# Mutating a nanobody against a Cellulosimicrobium composti thioesterase domain-containing protein

The target is a thioesterase domain-containing protein from Cellulosimicrobium composti.

Target sequence: MGSTGVQGTMLHCFHHAGGDRRAFRHWARLGPQVRVVAYDDDASGPEPIVATARRWWRGVPDPSGVYYGHSMGALVAYEAAAAAESLGGVGPRAVVLGAPPGRHARRCLDRVGGRPTDRLTRDLARVRRYVPSRAALRVPVHVVRGTLDDVVGEADALEWTARGGPGSRHHRLPGAGHLFHHVPDDVLTDLVRAVAATPTGPDALVGPDASDGPDALAGLDALVTDRGSAGAVA

Starting nanobody, numbered sequentially along the chain: EVQLVESGGGLVQAGGSLRLSCAASGSISGIRLMGWYRQAPGKQRVVVASINSAGRTEYSNSVKGRFTISRDNAKNTVYLQMNSLKPEDTAVYYCWLEDSGYIAYWGQGTQVTVSS

Structure prediction before any mutation:
Amino acid sequence: MGSTGVQGTMLHCFHHAGGDRRAFRHWARLGPQVRVVAYDDDASGPEPIVATARRWWRGVPDPSGVYYGHSMGALVAYEAAAAAESLGGVGPRAVVLGAPPGRHARRCLDRVGGRPTDRLTRDLARVRRYVPSRAALRVPVHVVRGTLDDVVGEADALEWTARGGPGSRHHRLPGAGHLFHHVPDDVLTDLVRAVAATPTGPDALVGPDASDGPDALAGLDALVTDRGSAGAVA
Amino acid sequence: EVQLVESGGGLVQAGGSLRLSCAASGSISGIRLMGWYRQAPGKQRVVVASINSAGRTEYSNSVKGRFTISRDNAKNTVYLQMNSLKPEDTAVYYCWLEDSGYIAYWGQGTQVTVSS
Repeated sequence: MGSTGVQGTMLHCFHHAGGDRRAFRHWARLGPQVRVVAYDDDASGPEPIVATARRWWRGVPDPSGVYYGHSMGALVAYEAAAAAESLGGVGPRAVVLGAPPGRHARRCLDRVGGRPTDRLTRDLARVRRYVPSRAALRVPVHVVRGTLDDVVGEADALEWTARGGPGSRHHRLPGAGHLFHHVPDDVLTDLVRAVAATPTGPDALVGPDASDGPDALAGLDALVTDRGSAGAVA
Repeated sequence: EVQLVESGGGLVQAGGSLRLSCAASGSISGIRLMGWYRQAPGKQRVVVASINSAGRTEYSNSVKGRFTISRDNAKNTVYLQMNSLKPEDTAVYYCWLEDSGYIAYWGQGTQVTVSS
């Protein structure tokens, strides 16, 4: 895989409900080995998150690298990776989900203090109606949660961690709240760099040409044993 | 529209104390979380202390036992009591908050300098 150290690994970033790509303006400091590209969610009306993610995946020139999504954007990132796996196309080597709302949290997001913008109201309705299109991804899922996040709890994070392939892990950010992606600290940036450097490419899932037999599953045993240790240093 | 104003920074000798304040003003719909980051010369910002609307606190390991965060909800103000200060605590300290509309705000920062 020493193909493009000059270009760095692409990091595709998806913002939270009510936000825009400027939420990631401080992420360029991840350095030259990580090329950050952030996207505005341009859904019209009540477009389902799955549809938004599939439209993005089909239209982006290079859907490889790593996806980072925050809150609503975590759902978009997960579904974009799911689109790649379901449609047999190029996808990410791993997905990082920042503050992803689980089933319970998604139902509780309809209560917003103050007078929410039309954009936030639209986006929260899309989150509330969301149902994952797949039970799990084949690629690793890294869940990142602020320890003071009053929207996404530990149970939500464990729910999402369980939807990833071998090497998936839950990471805590001490003292961070729900919107930690605006100012990523050293713990978060170190994690993203480590994930971007990890060679978990297209071989992560052994295909049926291994005779559909136990040999394909033998490779998966190794992946399962690596899940807990892969993020121990980060 | 919402503005965060930090105060209380300055120069202090090692072993001394300072109290930082950060007041939120403007049209704010409620505060879910407040806290402090710091940025030392040549380094990135790191979380120092945070406090949520229920009063739960978190501290970085480097300040536990020396710093205490508190908030006054009526004044939309967060405080950072910094005791037993060390030269390593020298940094610009930034206050931040997350409001009930899920918008994050940061202050301009206040310099804390701890001389040996």

All structures and outcomes here are computed predictions, plausible but untested by experiment.

## Round 1: E98→T

The CDR3 mutation E98→T is predicted to be severely damaging relative to the starting design, which serves as the first reference. The glutamate lies against target G177, H178 and L179 and hydrogen bonds to the backbone of H178 and L179. With threonine, the nanobody has no reliable placement, probably because this short, neutral side chain cannot reach the same backbone groups. E98 stays.

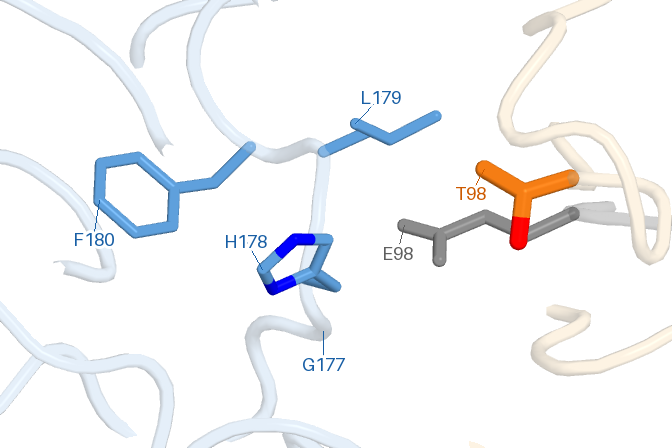
E98→T, with the old side chain in gray, the new one in orange and target G177, H178, L179 and F180 in blue. The close-ups each come from a single predicted structure, whose polar contacts are dashed; a bond that most other predictions lack is treated as absent in the text.

## Round 2: L33→W

With L33→W in CDR1, computed binding goes down sharply. Leucine rests against target L148, a natural hydrophobic pairing, whereas the tryptophan variant has no dependable binding geometry. The indole may be too large for this site, and the reference keeps L33.

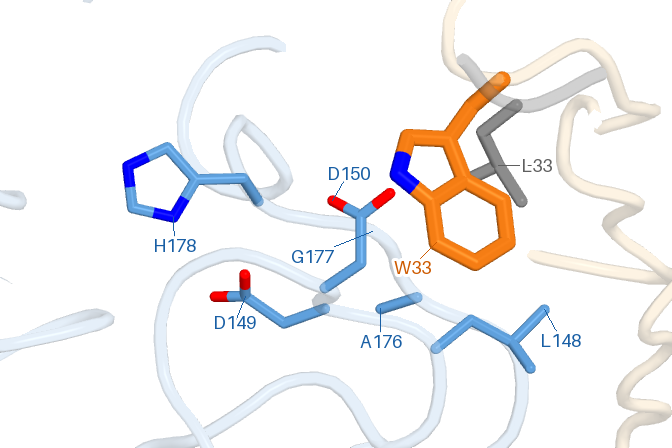
L33→W with target L148 to D150 and A176 to H178.

## Round 3: G101→M

Predicted binding is much weaker after G101→M in CDR3. Glycine only grazes target V112, G113 and L120. The methionine variant cannot be placed with confidence, so no new contacts explain the loss, though a long side chain may not fit the loop as it stands. The mutation is dropped.

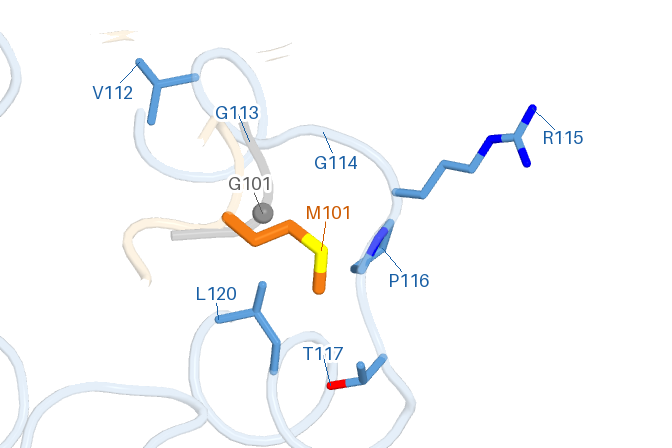
G101→M with target V112 to T117 and L120.

## Round 4: S100→G

S100→G in CDR3 is predicted to be advantageous. Serine sits against target G113, while glycine only brushes target R111, V112 and G113. The nanobody shifts, and its Y102 loses contact with target V151. These contacts do not explain the gain, but glycine may allow a more favorable loop conformation. This variant becomes the reference.

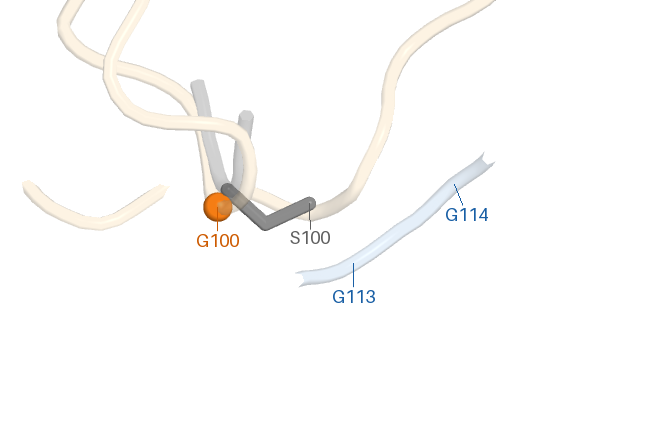
S100→G beside target G113 and G114.

## Round 5: G101→I

Computed binding goes up with G101→I. In this reference, glycine makes only glancing contact with target L120, whereas isoleucine settles against target V112 and G114. As the nanobody repositions, its R32 comes against target D150 and its Q44 gains a hydrogen bond to target D186.

A branched hydrophobic side chain plausibly suits the target valine. Methionine was tested alongside binder S100, however, so the contrast with round 3 could reflect either shape or the neighboring glycine. G101→I is carried forward.

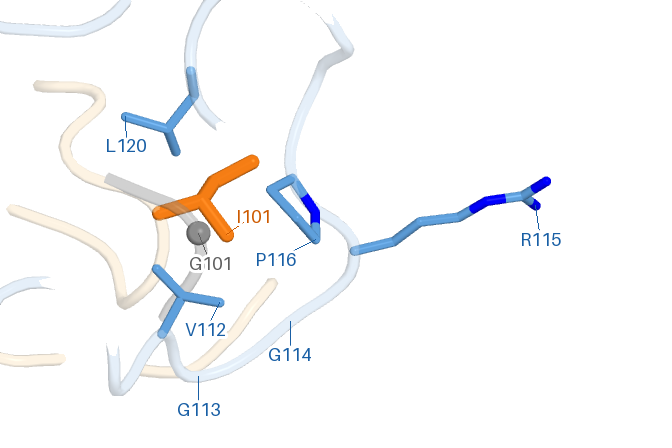
G101→I with target V112 to P116 and L120.

## Round 6: R56→K

The CDR2 mutation R56→K is predicted to be tolerated, leaving binding about the same. Lysine preserves contact with target L148 but lacks arginine's hydrogen bond to the backbone of target T147. The bond between binder Q44 and target D186 also disappears, suggesting that neither bond contributes much here. With no gain, the reference retains R56.

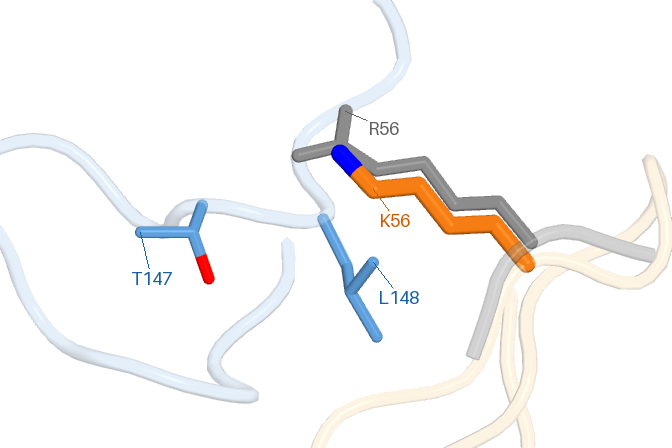
R56→K beside target T147 and L148.

## Round 7: S50→L

S50→L in CDR2 makes predicted binding weaker. Serine lies against target G175 and hydrogen bonds to its backbone. Leucine cannot form that bond and, in a shifted complex, only skims target L148 and G175. A small hydroxyl-bearing residue seems better suited to approaching this backbone, and S50 remains.

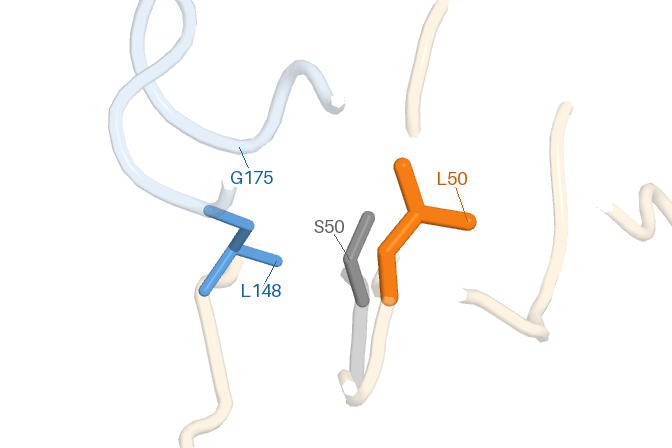
S50→L with target L148 and G175.

## Round 8: L33→K

L33→K is predicted to be highly damaging. Leucine's contact with target L148 gives way to a complex with no trustworthy arrangement. Placing a charge at a hydrophobic contact is probably costly, and together with the tryptophan result this suggests that both size and polarity matter. The reference is unchanged.

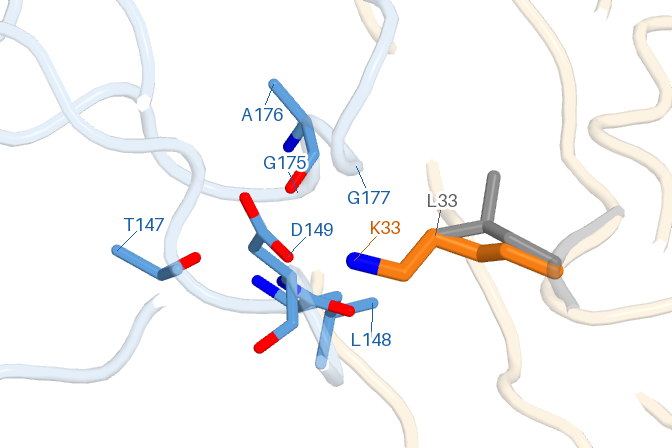
L33→K, laid onto the earlier design's pose, with target T147 to D149 and G175 to G177.

## Round 9: Y102→L

After Y102→L in CDR3, computed binding goes down steeply. In the reference, tyrosine contacts target L109, V112, L120, V151 and H178 and hydrogen bonds to the L109 backbone. Leucine retains only V112 and H178. Binder I101 gains contact with target R115 and P116, but binder R32 no longer rests against target D150, and binder Q44 loses its bond to target D186.

Tyrosine's broad ring and hydroxyl appear to supply what a smaller hydrophobic residue cannot. Y102 is kept.

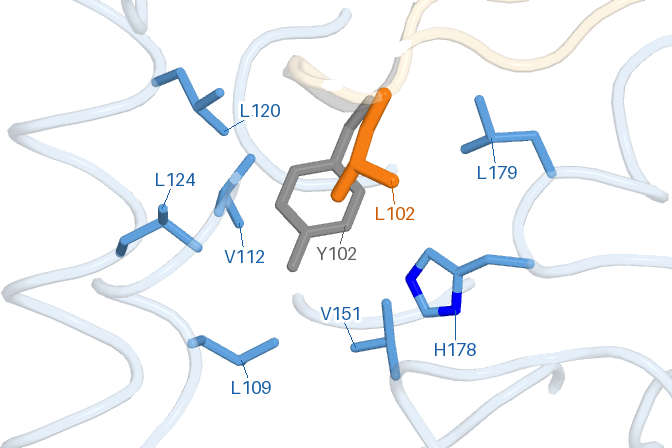
Y102→L among target L109, V112, L120, L124, V151, H178 and L179.

## Round 10: I101→F

Predicted binding is far weaker with I101→F. Phenylalanine keeps isoleucine's contacts with target V112 and G114 and extends to R115 and P116, but a backbone-to-backbone hydrogen bond between binder G100 and target G113 is lost. The ring may disturb the close fit of the loops, outweighing its wider reach. Isoleucine stays.

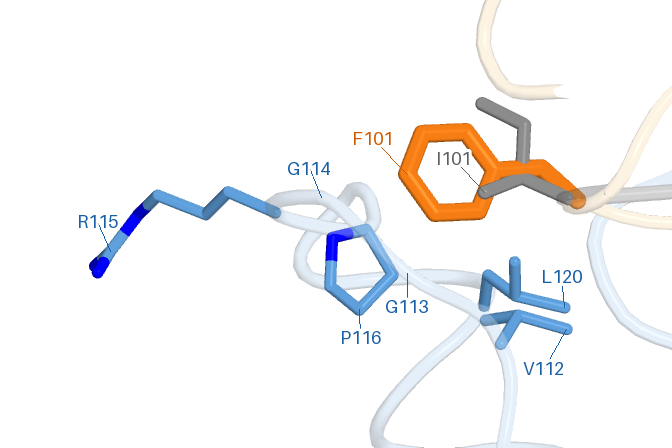
I101→F with target V112 to P116 and L120.

## Round 11: R32→Y

R32→Y in CDR1 gives stronger predicted binding. Arginine forms a salt bridge with target D150 and a hydrogen bond to the backbone of target R111. Tyrosine instead nestles among target V112, D149, V151 and H178, hydrogen bonding to D149 and to the backbone of D150 and V151. Its ring and hydroxyl seem well matched to this partly hydrophobic, partly polar patch.

The nanobody also moves, which may contribute. Its S29 gains contact with target G114 and a bond to the R115 backbone, and its N52 bonds to the backbone of target L148. Binder V47 and I101 lose contact with target G175 and G114, respectively. The bond from binder G100 to target G113 goes too, so it is apparently dispensable in this arrangement. R32→Y joins the reference.

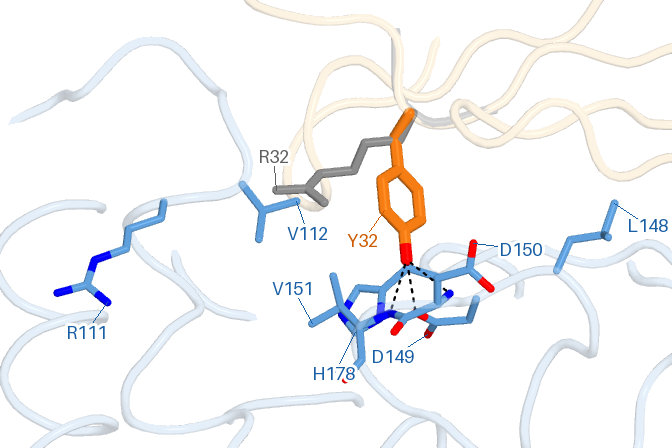
R32→Y with target R111, V112, L148 to V151 and H178.

## Round 12: G100→N

G100→N is predicted to be strongly damaging. Like glycine, asparagine has only faint contact around target V112 and G113, but the complex rearranges. Binder S29 loses its bond to the target R115 backbone, and binder Y32 separates from target D149. New contacts from binder R45 to target V183 and binder Y102 to target H178 do not appear to compensate.

Glycine outperforms both serine and asparagine, suggesting that this position chiefly shapes the loop. G100 is retained.

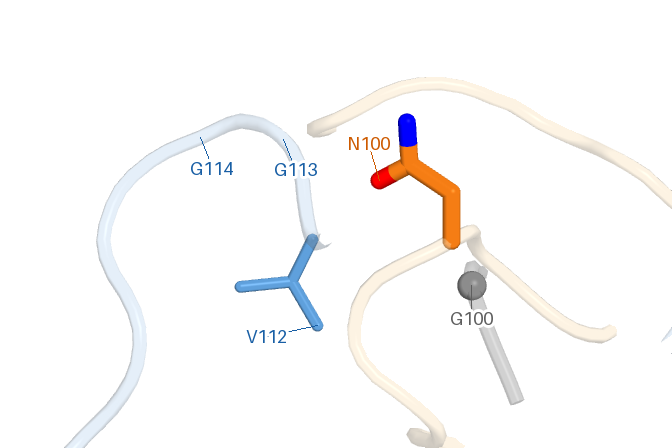
G100→N beside target V112, G113 and G114.

## Round 13: S53→R

Computed binding goes down with S53→R in CDR2. Serine has no persistent target contact, while arginine forms a salt bridge with target D150. The nanobody shifts, its S29 bonding to the target G114 backbone and its Y32 to target D150. However, D150 loses its hydrogen bond with binder N52 and its salt bridge with binder R56. The new arginine seems to displace existing partners of the aspartate, and it is not adopted.

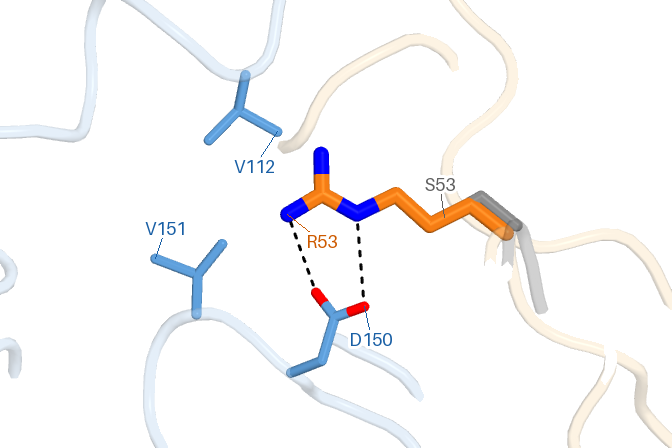
S53→R with target V112, D150 and V151.

## Round 14: L33→N

L33→N leaves predicted binding much weaker. Asparagine still meets target L148, but the nanobody moves, and its Y32 loses contact with target D149 along with hydrogen bonds to D149 and the D150 backbone. Binder R45, E98 and I101 gain contacts with target V183, H178 and V151, respectively, without rescuing the result. A polar amide is probably a poor partner for the target leucine, and binder L33, which stays, may also help position Y32.

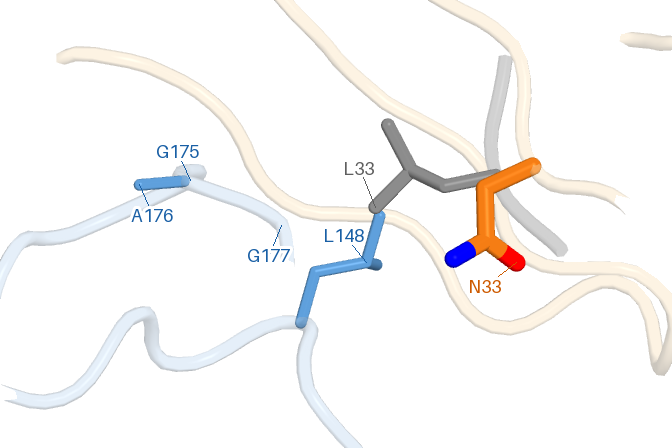
L33→N with target L148, G175, A176 and G177.

## The final design

The best design is the reference from round 11, carrying R32→Y, S100→G and G101→I. Its predicted binding is far stronger than that of the starting nanobody, and its interface is modelled with confidence.

Final sequence: EVQLVESGGGLVQAGGSLRLSCAASGSISGIYLMGWYRQAPGKQRVVVASINSAGRTEYSNSVKGRFTISRDNAKNTVYLQMNSLKPEDTAVYYCWLEDGIYIAYWGQGTQVTVSS

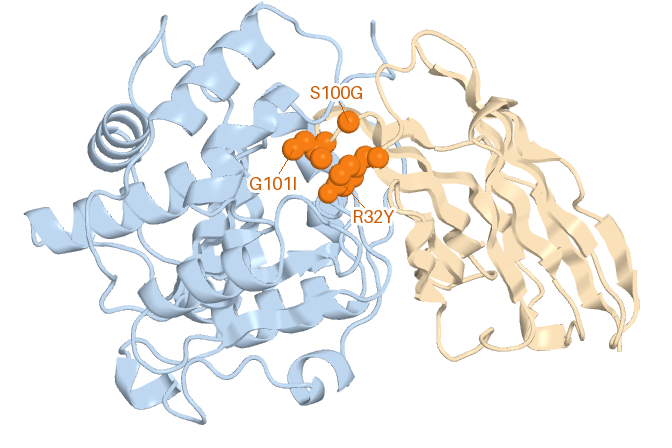
The whole final complex, with the target in pale blue, the binder in pale orange and the side chains that differ from the start as orange spheres.

## What this target wants from a binder

The predictions favor close hydrophobic contact combined with hydrogen bonds to the target's backbone, mostly in its loops. On the binder, this means glutamate at 98 to reach target H178 and L179, a small serine at 50 against target G175, and leucine at 33 against target L148. Tyrosine is favored at binder position 32, for the patch around target D149 and V151, and at 102, where it finally lies against target A17, L120 and L124 and bonds to the L109 backbone. Within CDR3, glycine at 100 and isoleucine at 101 are preferred, the latter meeting target L109, V112 and H178.

The predictions argue against bulky aromatic, charged or polar replacements at binder position 33, shorter side chains at 98 or 102, leucine at 50, a side chain at 100 and phenylalanine at 101. Methionine at 101 is also disfavored, at least beside S100. Lysine is tolerated at 56, but an added arginine at 53 is disfavored, probably because target D150 already has partners.